Designing a nanobody against a Domibacillus FeS cluster biogenesis protein

How can a binder cover greasy side chains while satisfying the backbone groups and acids beside them? That is the problem at this site on an FeS cluster biogenesis domain-containing protein from Domibacillus. All structures and binding effects here are computed predictions, not measurements.

Target sequence: MKIELTLSARQQLLGWPVTESQVPRIDANLSGGCSLSVHFSLVLDEPRRNDTVIDCGDGVSLYIDRFTDRYMEEETVVDYTDEDGFIFKNSFGSSCTV

Starting nanobody: EVQLLESGGGEVQPGGSLRLSCAASGFTISDTGMSWYRQAPGKQREWVSVITALGATYYAESVKGRFTISRDNAKNTLYLQMSSLRAEDTAVYYCTSGLPKLSDSTIPERYWGQGTLVTVKP

Numbering runs sequentially along each chain, without an antibody scheme. Every edit is to the binder, and each round builds on, and is compared with, the best design so far.

Round 1. Do Y58R and P100A damage the interface?

Prediction: Yes, binding likely suffers greatly. In the binder's CDR2 loop, Tyr58 rests against target Leu14 and Asp58 and hydrogen-bonds to the backbone of Asp58 and Gly59. Pro100 in CDR3 meets target Pro17. The variant has no reliable bound model, and either edit could be responsible.

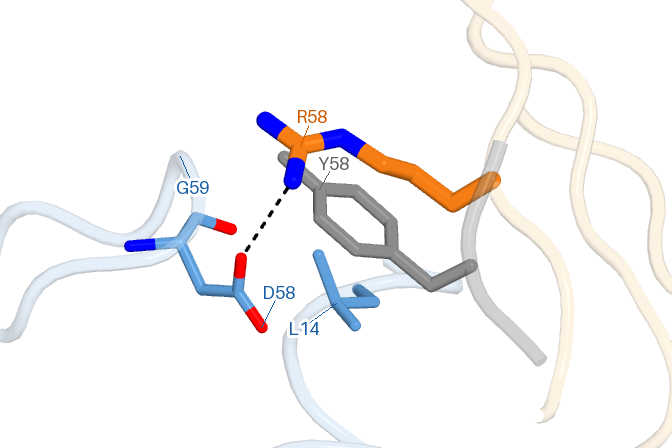
Y58R with target Leu14, Asp58 and Gly59, showing the old side chain in gray, the new in orange and target residues in blue. Dashes in these pictures mark polar contacts in a single prediction; the discussion ignores those that don't recur across predictions.

Round 2. What would you expect G33S and P100V to do to binding strength?

Prediction: Probably weaken it severely. Gly33 in CDR1 grazes target Leu14, Gly15 and Trp16. Serine might crowd them, or valine might fit target Pro17 poorly, but no dependable complex emerges to settle it.

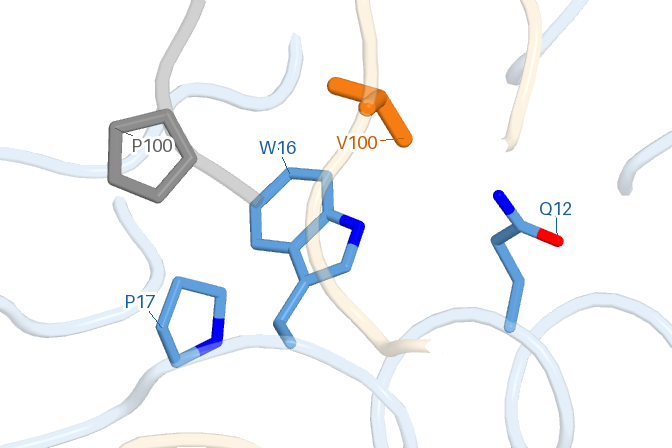
P100V laid onto the earlier pose, with target Gln12, Trp16 and Pro17.

Round 3. How does R110Q affect the thermodynamic favourability of binding?

Prediction: It is essentially unaffected. Both side chains at this CDR3 position hydrogen-bond to target Gln12, suggesting that the charge is dispensable. The starting design stays.

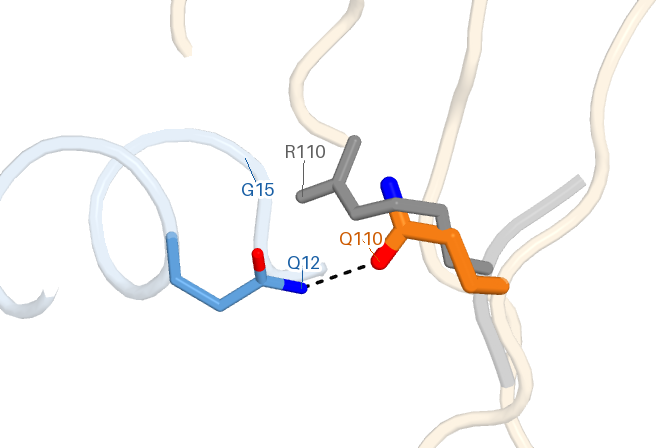
R110Q with target Gln12 and Gly15.

Round 4. Following S97D and P108R, how does the binder compare with the best design so far?

Prediction: It binds far worse, with no convincing placement. In CDR3, Ser97 skims target Gly15, while Pro108 nestles against target Trp16, Pro17 and Leu44. Burying charge among these nonpolar groups is plausibly costly, though neither edit is isolated.

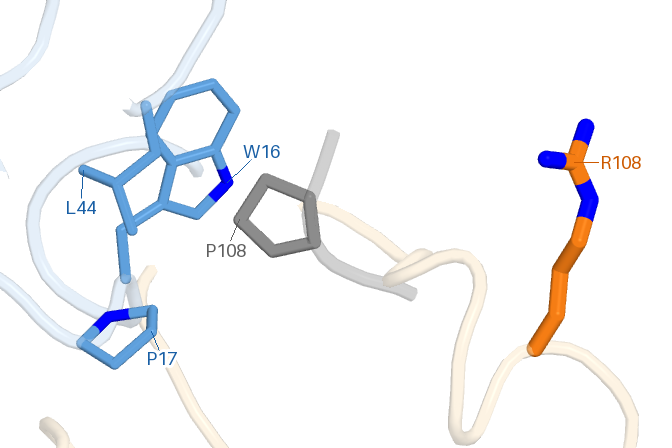
P108R laid onto the earlier pose, with target Trp16, Pro17 and Leu44.

Round 5. Tighter or looser binding after V50Y?

Prediction: Much looser. Val50 in CDR2 lies against target Leu14. Tyrosine yields no trustworthy complex, perhaps because its ring overfills the space.

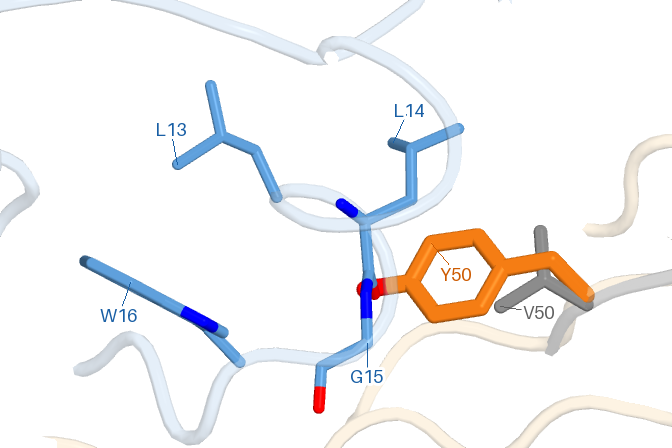
V50Y laid onto the earlier pose, with target Leu13, Leu14, Gly15 and Trp16.

Round 6. By your best estimate, does T106R strengthen, weaken or preserve binding?

Prediction: It strengthens binding. Thr106 in CDR3 pairs its backbone with that of target Leu44. Arginine keeps that hydrogen bond, lies along target Val43 and Asp45, and forms salt bridges with target Asp27 and Asp45. Its reach and positive charge appear to suit this acidic patch. T106R is carried forward.

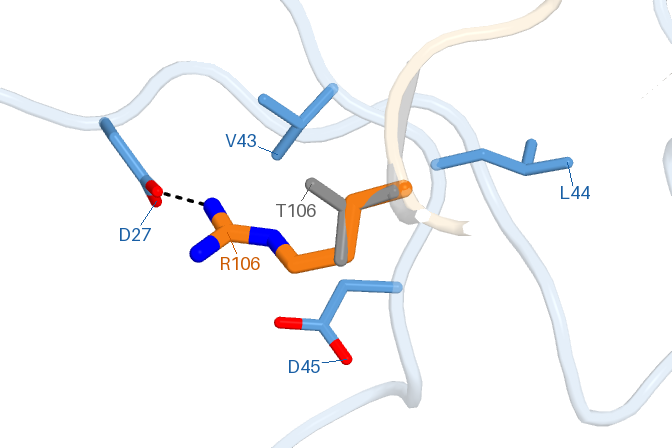
T106R with target Asp27, Val43, Leu44 and Asp45.

Round 7. Can you tell whether D104N damages the interface?

Prediction: No, binding likely holds. Neither side chain at this CDR3 position touches the target consistently. Binder Arg106 now sits near the like-charged target Arg48, with no evident net cost. The edit is not kept.

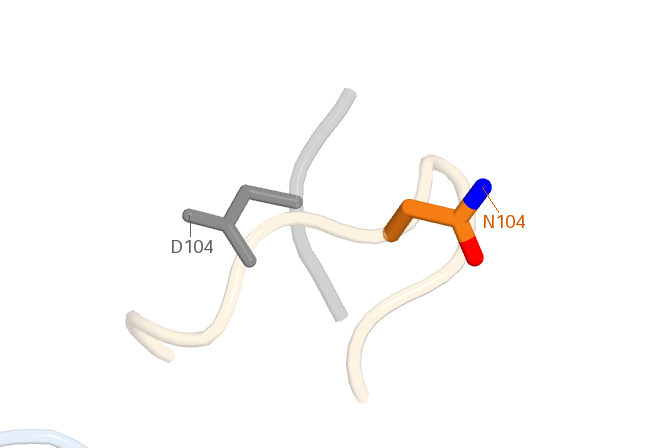
D104N with the old binder laid onto the new pose and no target residue near enough to draw.

Round 8. What should D31S and T52N do to binding strength, if anything?

Prediction: Probably weaken it. CDR1 position 31 trades a glancing contact with target Pro17 for one with Thr19. In CDR2, Thr52 rests on target Leu14, whereas asparagine only brushes Val18. Binder Trp47 gains contact with Leu14, but binder Tyr58 loses it, and hydrogen bonds to target Gly15 and Gly59 disappear. Disturbed packing around Leu14 may matter, though the edits cannot be separated.

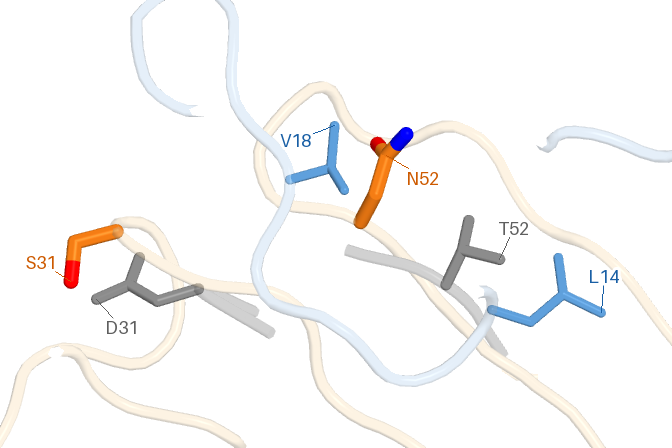
D31S and T52N with target Leu14 and Val18.

Round 9. How do D31F and V50L affect the favourability of binding?

Prediction: It goes down. Binder Phe31 gains a backbone hydrogen bond with target Val18, and binder Leu50 reaches target Gln11 as well as Leu14. However, binder Tyr58 loses packing with target Asp58 and its bond to Gly59, while binder Gly98 loses its backbone bond to target Gly15. Together, the larger residues may displace existing contacts.

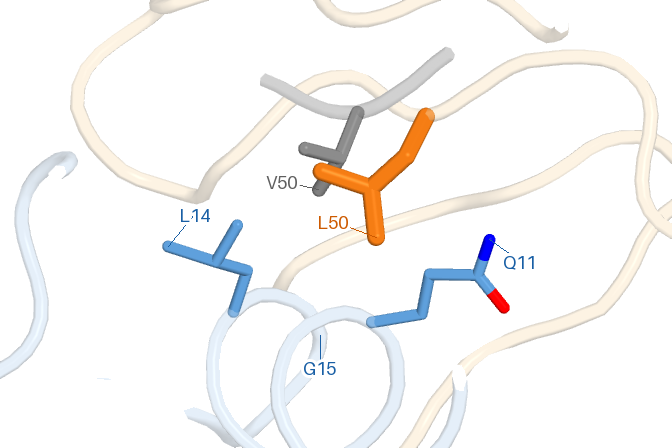
V50L with target Gln11, Leu14 and Gly15.

Round 10. After R110H, how does binding compare with that of the best design so far?

Prediction: It is worse. Histidine retains the hydrogen bond to target Gln12 and adds packing against it, so the contacts do not explain the decline.

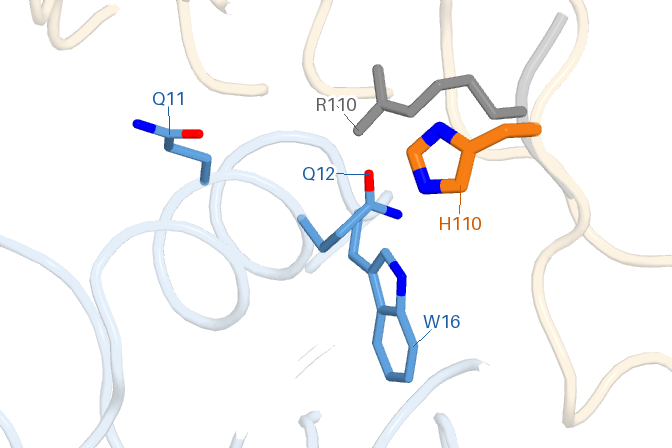
R110H with target Gln11, Gln12 and Trp16.

Round 11. Tighter or looser after Y58T?

Prediction: Far looser, with no dependable bound structure. Binder Tyr58 spans target Leu14 and Asp58 and bonds to the Gly59 backbone. Threonine is probably too short to replace the ring and its distant hydroxyl.

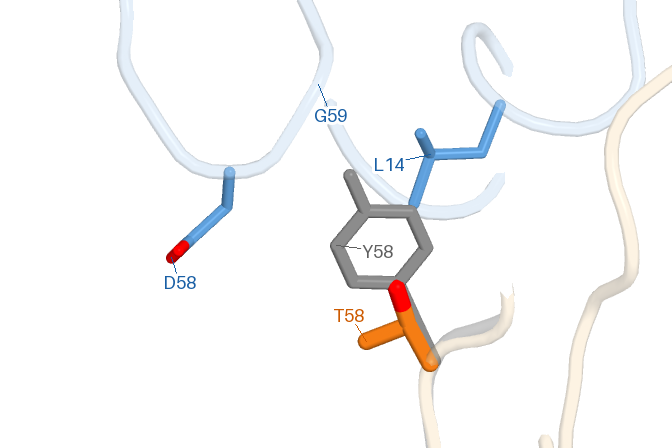
Y58T laid onto the earlier pose, with target Leu14, Asp58 and Gly59.

Round 12. Would you estimate that G33T strengthens, weakens or preserves binding?

Prediction: It weakens binding sharply, and the binder cannot be placed reliably. Having no side chain may be what lets binder Gly33 sit beside target Leu14, Gly15 and Trp16.

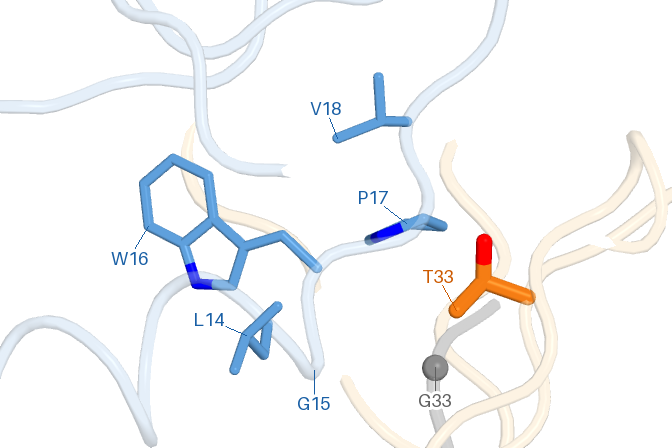
G33T with target Leu14 through Val18.

Round 13. Does G33V damage the interface?

Prediction: Yes, binding likely suffers. Valine presses against target Gly15, Trp16 and Pro17, but binder Thr32 and Gly98 lose their hydrogen bonds to Gly15, and Thr32 leaves Pro17. The added bulk seems to pry its neighbours away. Why it costs less than the similarly sized threonine is unclear.

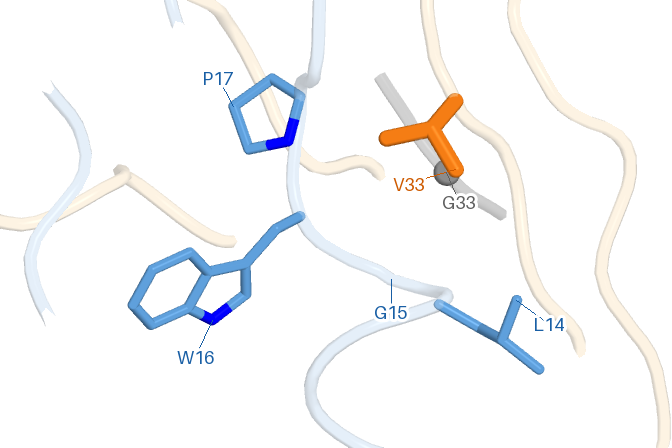
G33V with target Leu14, Gly15, Trp16 and Pro17.

Round 14. What would you expect T32Y to do to binding?

Prediction: Probably weaken it greatly. Thr32 in CDR1 hydrogen-bonds to the target's Gly15 backbone and touches Pro17. Tyrosine gives no credible complex, possibly because its ring needs more room and holds the hydroxyl too far out.

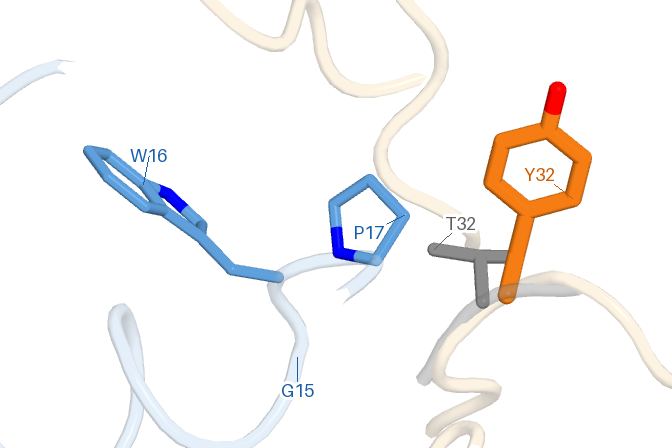
T32Y with target Gly15, Trp16 and Pro17.

Round 15. How is the favourability of binding affected by R106W and R110S?

Prediction: It falls steeply, leaving no reliable bound model. Tryptophan cannot form salt bridges with target Asp27 and Asp45, and serine may not reach target Gln12. Either loss could contribute.

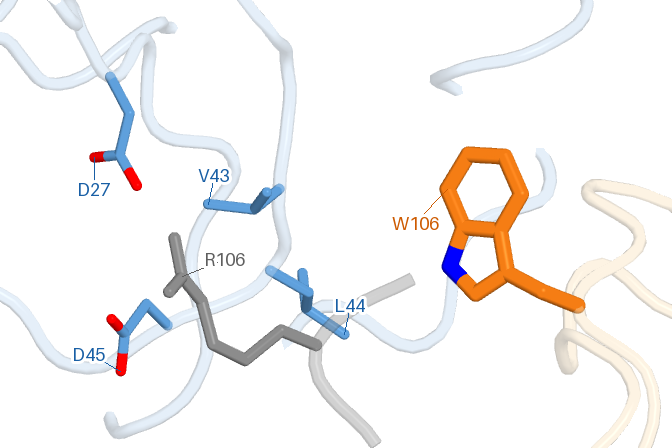
R106W laid onto the earlier pose, with target Asp27, Val43, Leu44 and Asp45.

Round 16. Following G33K, how does the binder compare with the best design so far?

Prediction: It binds far worse and finds no convincing position. A long, charged side chain probably cannot fit where glycine skirts target Leu14, Gly15 and Trp16.

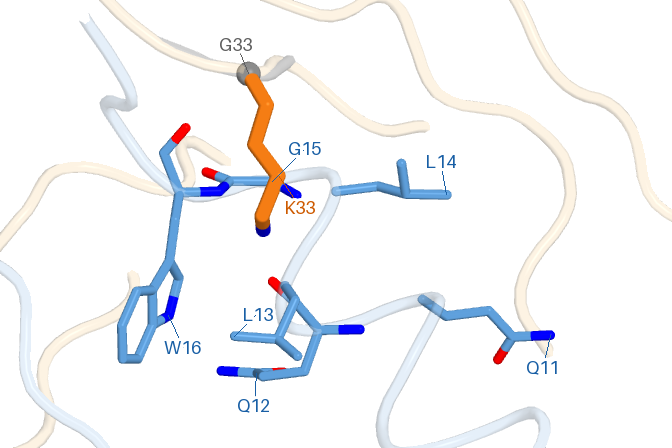
G33K laid onto the earlier pose, with target Gln11 through Trp16.

Round 17. Tighter or looser binding after P108I?

Prediction: Tighter. Isoleucine meets target Trp16, Pro17 and Leu44, just as proline does, and may fill this hydrophobic patch more fully. Elsewhere, binder Arg110 gains packing against target Gln12, while binder Tyr58 loses its bond to target Gly59. P108I joins T106R.

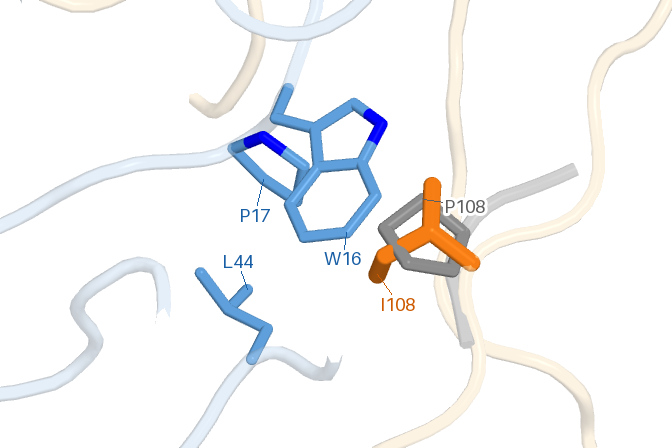
P108I with target Trp16, Pro17 and Leu44.

Round 18. By your estimate, does A53W strengthen, weaken or preserve binding?

Prediction: It weakens binding greatly. Ala53 in CDR2 lightly touches target Trp16, Pro17 and Val18. Tryptophan covers target Val18 and Thr19 and hydrogen-bonds to the Val18 backbone, while target Gly15 switches backbone partners from binder Gly98 to Gly33. These contacts do not explain so large a loss.

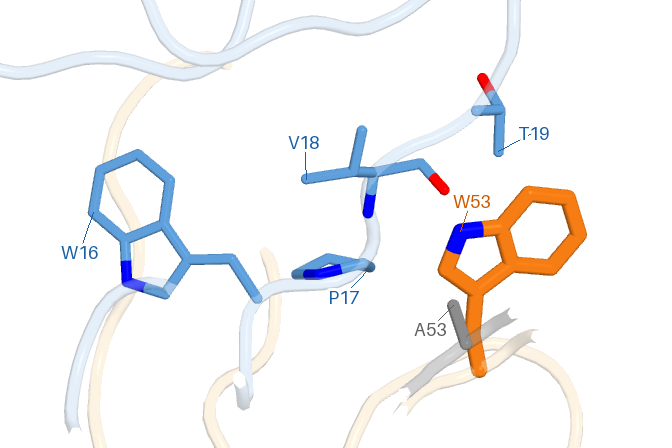
A53W with target Trp16, Pro17, Val18 and Thr19.

Round 19. Do G98N and R110Q damage the interface?

Prediction: No, they likely benefit binding. In CDR3, Asn98 hydrogen-bonds to the target's Gly15 backbone, as glycine does, and adds packing against Gly15 and Trp16. Binder Gln110 keeps the bond to target Gln12 without arginine's packing. Binder Gly33 gains a backbone bond to Gly15, and binder Pro100 leaves target Pro17. R110Q alone is neutral in round 3, which points toward Asn98, but that earlier design differs, so the credit is uncertain. Both edits are kept.

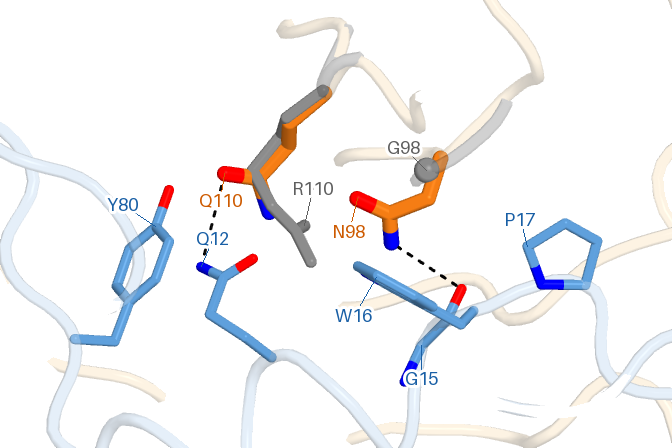
G98N and R110Q with target Gln12, Gly15, Trp16, Pro17 and Tyr80.

The best design overall carries G98N, T106R, P108I and R110Q. It is predicted to bind far better than the starting nanobody, with a confidently modelled interface.

Final sequence: EVQLLESGGGEVQPGGSLRLSCAASGFTISDTGMSWYRQAPGKQREWVSVITALGATYYAESVKGRFTISRDNAKNTLYLQMSSLRAEDTAVYYCTSNLPKLSDSRIIEQYWGQGTLVTVKP

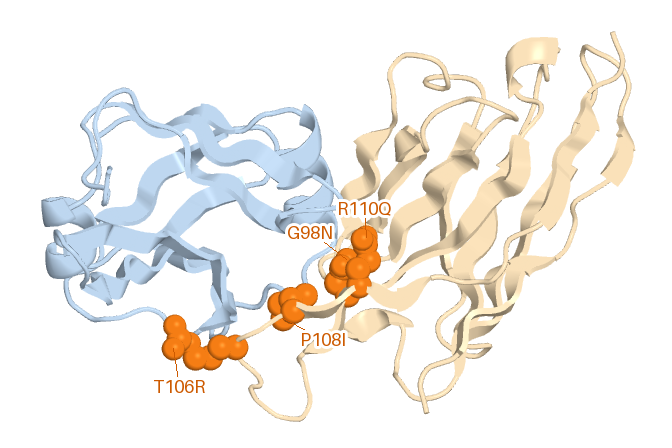
The final complex, with the target pale blue, the binder pale orange and side chains that differ from the start as orange spheres.

What does this target want from a binder? The predictions favor a long, positive side chain at binder position 106 for target Asp27 and Asp45, and a branched hydrophobic one at 108 for target Trp16, Pro17 and Leu44. They favor a close fit around target Gly15, whose backbone is held by binder Thr32, Gly33 and Asn98. Target Leu14 is covered by the binder's compact Val50 and Thr52 and aromatic Tyr58. At binder position 110, glutamine or arginine suits target Gln12. In the framework, Tyr37, Arg45 and Trp47 meet target Gln12, Asp82 and Gln11 respectively, though no round tests them.

The predictions disfavor a side chain at binder position 33, large rings at 32, 50 or 53, shortening Tyr58 to threonine, and histidine at 110. Charges at 97 and 108 also fare poorly when introduced together. Added contacts alone do not ensure better predicted binding, especially when they displace hydrogen bonds to the target's backbone.